# Nanobody recognition of a bacterial PIN domain-containing protein

Target sequence: MFLLDTHTLIWFLDNDSRLPPSTKEQIESAESVFVSIVSLWEIAIKINIGKLTLKTDFQAIEQNLVTQDISILPIDITAIKVYLDLPLHHRDPFDRIIIAQSIDLDLTIVSGDLQFDAYPVTRLWNI

Starting nanobody, numbered sequentially along its chain: EVQLVESGGGLVQPGRSLTLSCAASGFTFGFIPATWYRQAPGKQRELVAFIFIEIPVYADSVKGRFTISRDNAKNSIYLQMNSLRPEDTALYYCAASVPDDDDDDFGLSYWGQGTQVTVSS

All structures here are computed, and every effect on binding is a prediction rather than a measurement.

## Step 1: I55→Q

The nanobody mutation I55→Q is predicted to be very harmful. In CDR2, I55 rests against target W41 and I75, whereas the glutamine variant cannot be placed reliably. A polar amide probably suits this hydrophobic patch poorly. The starting design remains the reference, the best so far.

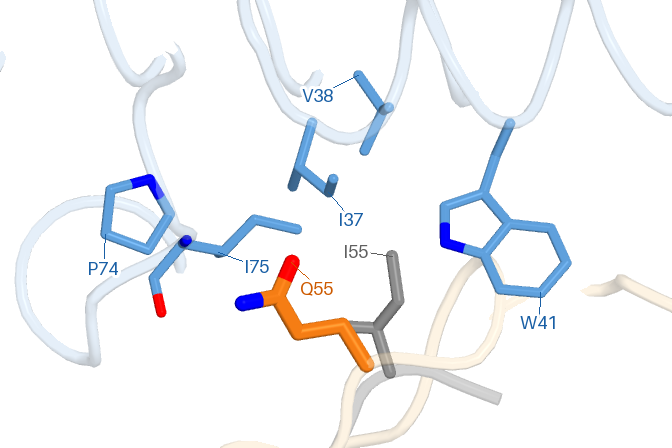
I55→Q laid onto the reference pose, with the old side chain gray, the new one orange and target residues, including W41 and I75, blue. These views use one predicted model apiece and draw its polar contacts as dashes; the discussion ignores those that don't recur across predictions.

## Step 2: V57→N/S97→A

With V57→N/S97→A, predicted binding is greatly reduced. V57 lies against target I75, D76, I77 and I80, while S97 only grazes target Y83. No dependable pose emerges. Placing asparagine among isoleucines is the likelier cost, although the mutations are not separated.

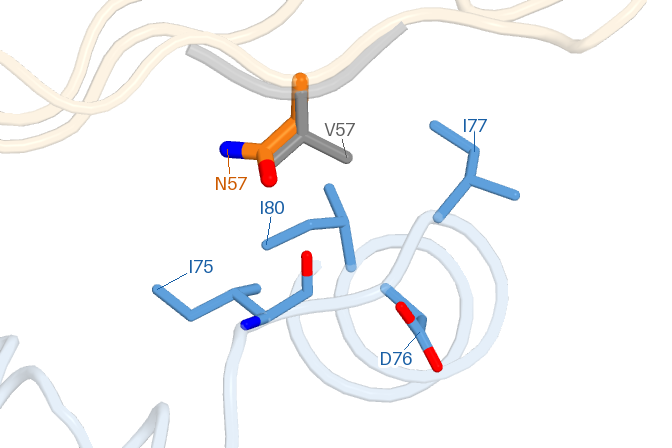
V57→N overlaid on the reference pose beside target I75, D76, I77 and I80.

## Step 3: S97→E/F106→N

The CDR3 pair S97→E/F106→N ranks higher and becomes the reference. Where serine scarcely reaches target Y83, the longer glutamate packs against it and forms a hydrogen bond. Position 106 trades a faint contact with target H90 for faint ones with L88 and R91. The hydrogen bond plausibly helps, but either mutation could contribute.

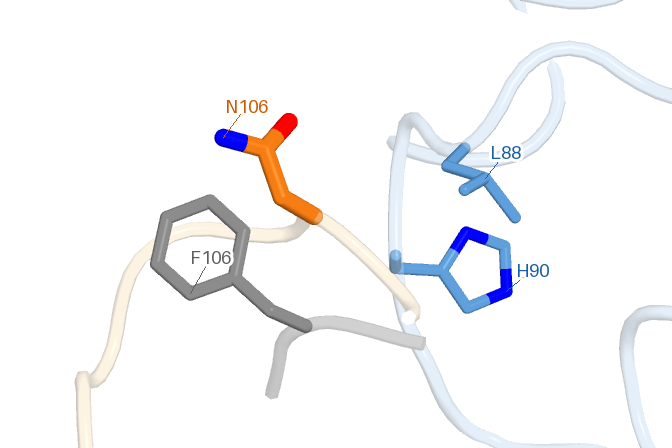
F106→N near target L88 and H90.

## Step 4: F50→G/F52→V

F50→G/F52→V ranks far lower. In the reference, F50 covers target I80 and Y83, and F52 meets the target patch around V38, P93 and F94. Removing both rings leaves no convincing complex, probably because glycine and valine cannot fill the vacated space.

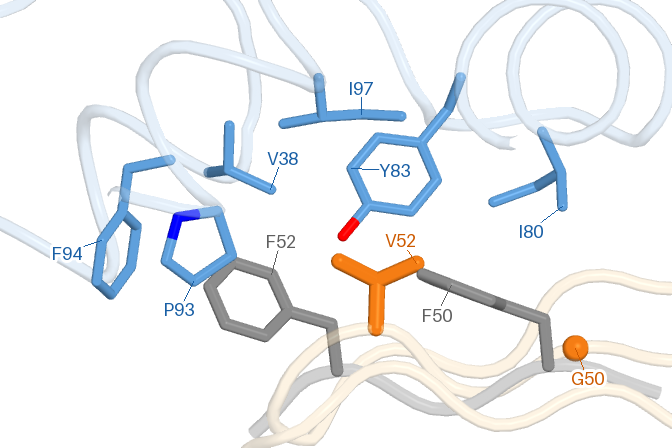
F50→G/F52→V among target V38, I80, Y83, P93 and F94.

## Step 5: F50→K

On its own, F50→K sharply reduces predicted binding. The ring against target I80 and Y83 is gone, and the pose becomes uncertain. Lysine offers a hydrocarbon stem but no flat face, and its charge may be costly to bury here.

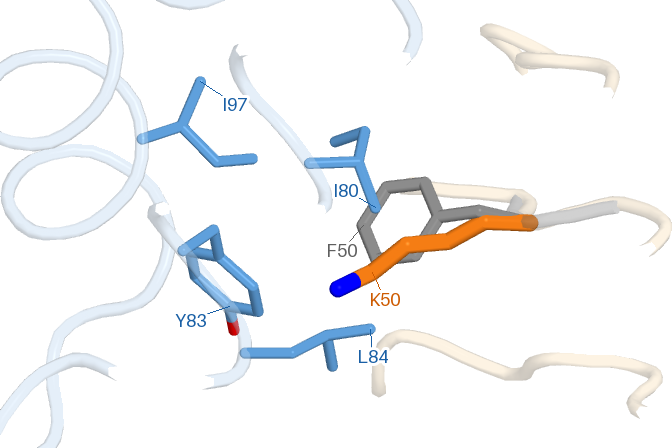
F50→K superimposed on the reference pose, with target I80, Y83, L84 and I97.

## Step 6: P33→A/F52→L

P33→A/F52→L is predicted to be strongly harmful. P33 in CDR1 sits against target Y83 and P93, and F52 also meets that proline. Both replacements are nonpolar, yet the variant finds no reliable placement, suggesting that shape matters at one or both positions.

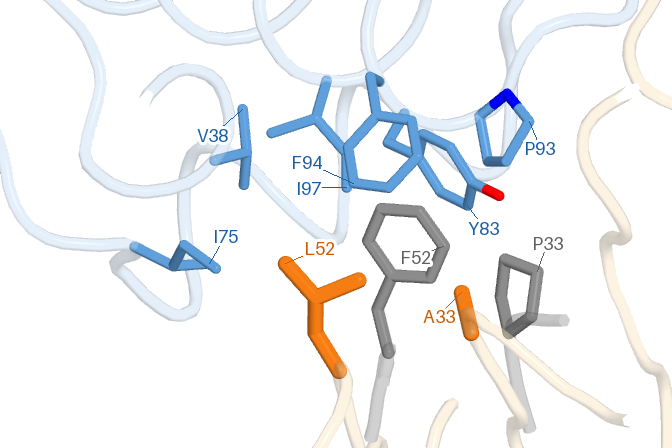
P33→A/F52→L beside target V38, Y83, P93 and F94.

## Step 7: A59→V

Predicted binding is improved by A59→V, which is carried forward. Alanine just brushes target I77, while valine packs against it, its extra methyl groups apparently filling a gap. The gain comes despite lost packing between nanobody L47 and target I80, and between nanobody E97 and target Y83.

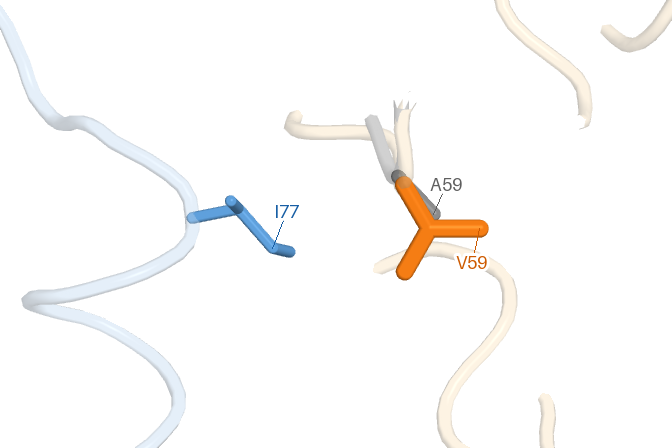
A59→V next to target I77.

## Step 8: I53→Y/N106→V

Combining I53→Y/N106→V gives a variant that ranks much lower. I53 nestles against target W41 and F94, whereas N106 only skims target L88. Tyrosine may be too bulky beside the two rings, but without a trustworthy pose or separate mutations the cause stays open.

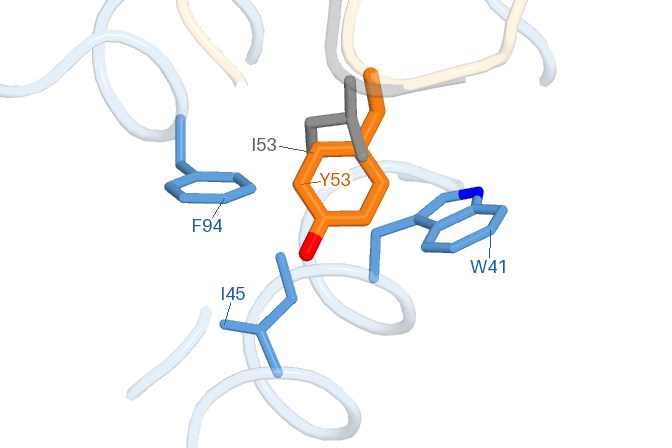
I53→Y with target W41, I45 and F94.

## Step 9: Y58→W/D100→Y

After Y58→W/D100→Y, predicted binding is heavily reduced. Y58 and D100 make only glancing contact with target I77 and R91, respectively, and the variant has no settled pose. Such light contacts do not explain so large a loss.

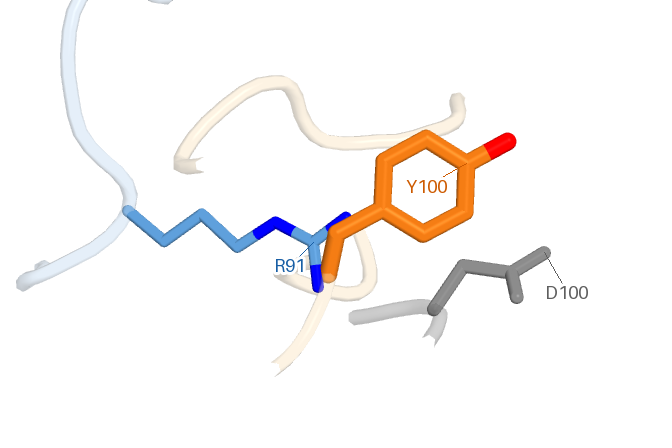
D100→Y laid onto the reference pose near target R91.

## Step 10: N106→T

N106→T is predicted to be harmless but brings no clear gain, so the reference keeps asparagine. Threonine still grazes target L88 and now also R91, while nanobody D104 gains a backbone hydrogen bond to that arginine. This peripheral position seems to accept either small polar residue.

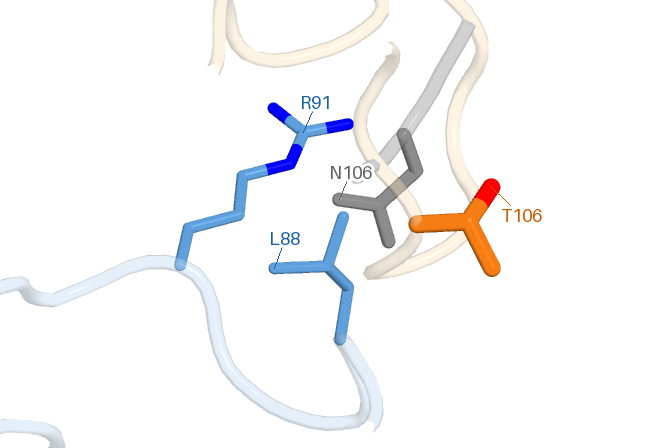
N106→T beside target L88 and R91.

## Step 11: I55→M/V59→Y

I55→M/V59→Y ranks far lower than the reference. Methionine preserves the contacts with target W41 and I75 and adds I37. Tyrosine gives up valine's packing on target I77, merely brushing it and K81. The ring may be oversized, or methionine's flexibility costly; the pair cannot distinguish these effects.

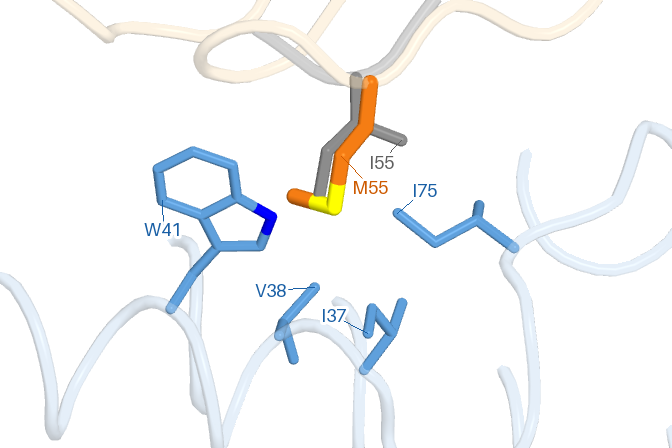
I55→M among target I37, V38, W41 and I75.

## Step 12: P33→Y

The single mutation P33→Y is predicted to be very harmful. Compact proline fits against target Y83 and P93, but tyrosine yields no credible pose. Crowding is a plausible cause, as is losing proline's restraint on the backbone.

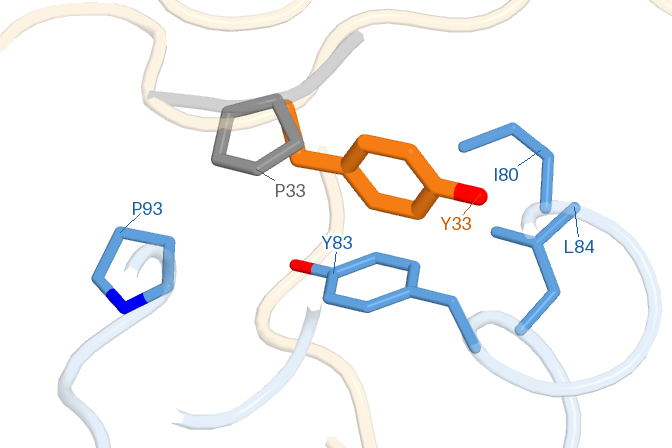
P33→Y overlaid on the reference pose, with target I80, Y83, L84 and P93.

## Step 13: G107→Y/S109→L

With G107→Y/S109→L, predicted binding is greatly improved, and both mutations enter the reference. Where glycine only grazes target L88, Y107 forms a backbone-to-backbone hydrogen bond with it and packs against target D92 and P93. Position 109, previously without a steady partner, now lightly touches target L88.

Nearby, nanobody E97 gains packing on target Y83 and L88, and nanobody N106 on target H89, although nanobody P33 loses its packing on target Y83. Since a backbone bond requires no particular side chain, the pair may work partly by settling CDR3 against the target loop. Neither mutation can be credited alone.

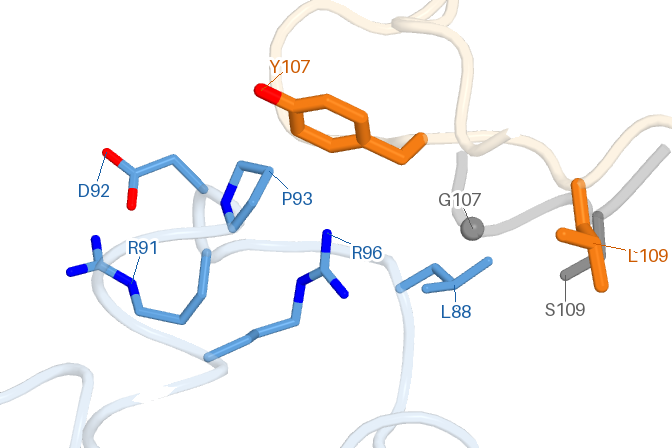
G107→Y/S109→L with target L88, R91, D92, P93 and R96.

## Step 14: P33→W/E54→V

P33→W/E54→V ranks much lower. Tryptophan exchanges proline's contact with target P93 for packing on Y83 and L84 and a hydrogen bond to Y83. Valine, like glutamate, rests on target W41.

Elsewhere, nanobody F52 gains target I75, but nanobody I53 loses target I45, and nanobody E97 no longer packs on target Y83 and L88. The large ring may win its contacts at its neighbors' expense, though removing the charge at 54 could also matter.

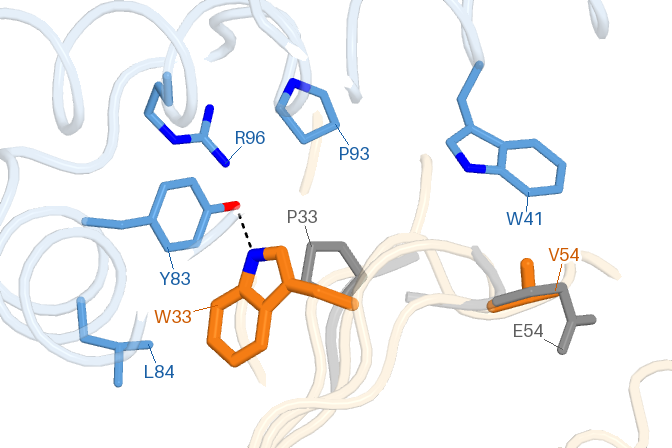
P33→W/E54→V beside target W41, Y83, L84 and P93.

## Step 15: F52→L/I53→G

Predicted binding is severely reduced by F52→L/I53→G. In the reference, F52 contacts target V38, P93 and F94, and I53 contacts target W41, I45 and F94. The variant cannot be positioned with confidence, probably because trimming both residues strips away a continuous hydrophobic surface. Glycine may also loosen the loop.

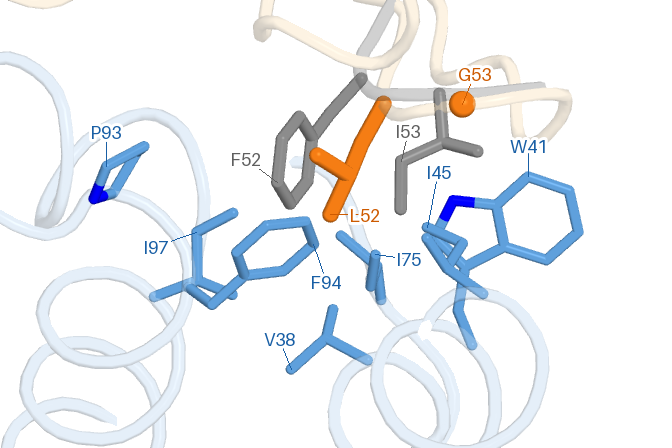
F52→L/I53→G among target V38, W41, I45, P93 and F94.

## The resulting design: A59→V/S97→E/F106→N/G107→Y/S109→L

The reference from step 13 is the best overall and ranks far higher than the start.

Final sequence: EVQLVESGGGLVQPGRSLTLSCAASGFTFGFIPATWYRQAPGKQRELVAFIFIEIPVYVDSVKGRFTISRDNAKNSIYLQMNSLRPEDTALYYCAAEVPDDDDDDNYLLYWGQGTQVTVSS

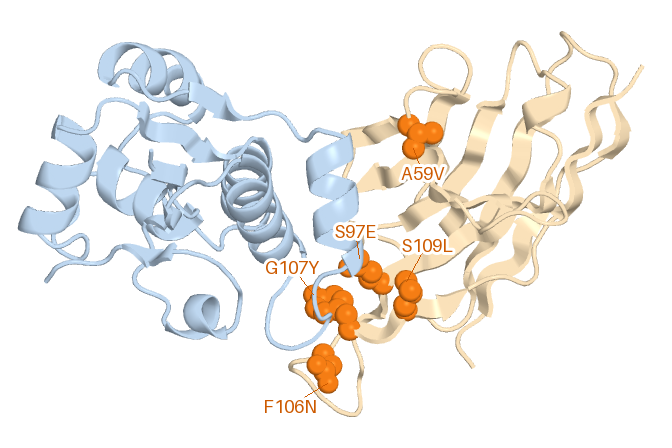
The final complex, with the target pale blue, the nanobody pale orange and side chains that differ from the start as orange spheres.

## What this target wants from a binder

The predictions favor a closely fitted hydrophobic CDR2: phenylalanines at 50 and 52 against target I80, Y83, P93 and F94, isoleucines at 53 and 55 around target W41, and valines at 57 and 59 on target I77. In CDR1, they favor compact proline at 33.

In CDR3, the favored design adds polar recognition. Its E97 forms a modeled hydrogen bond to target Y83 and a salt bridge with target R96, while the backbones of its D105 and Y107 pair with those of target H90 and L88. Tyrosine at 107 and leucine at 109 are favored together, and a small polar residue suits 106.

The predictions argue against polar or charged replacements at 50 and 55, and probably 57, and against large rings at 33. Paired mutations also caution, less conclusively, against shrinking F52 or placing tyrosine at 53 or 59.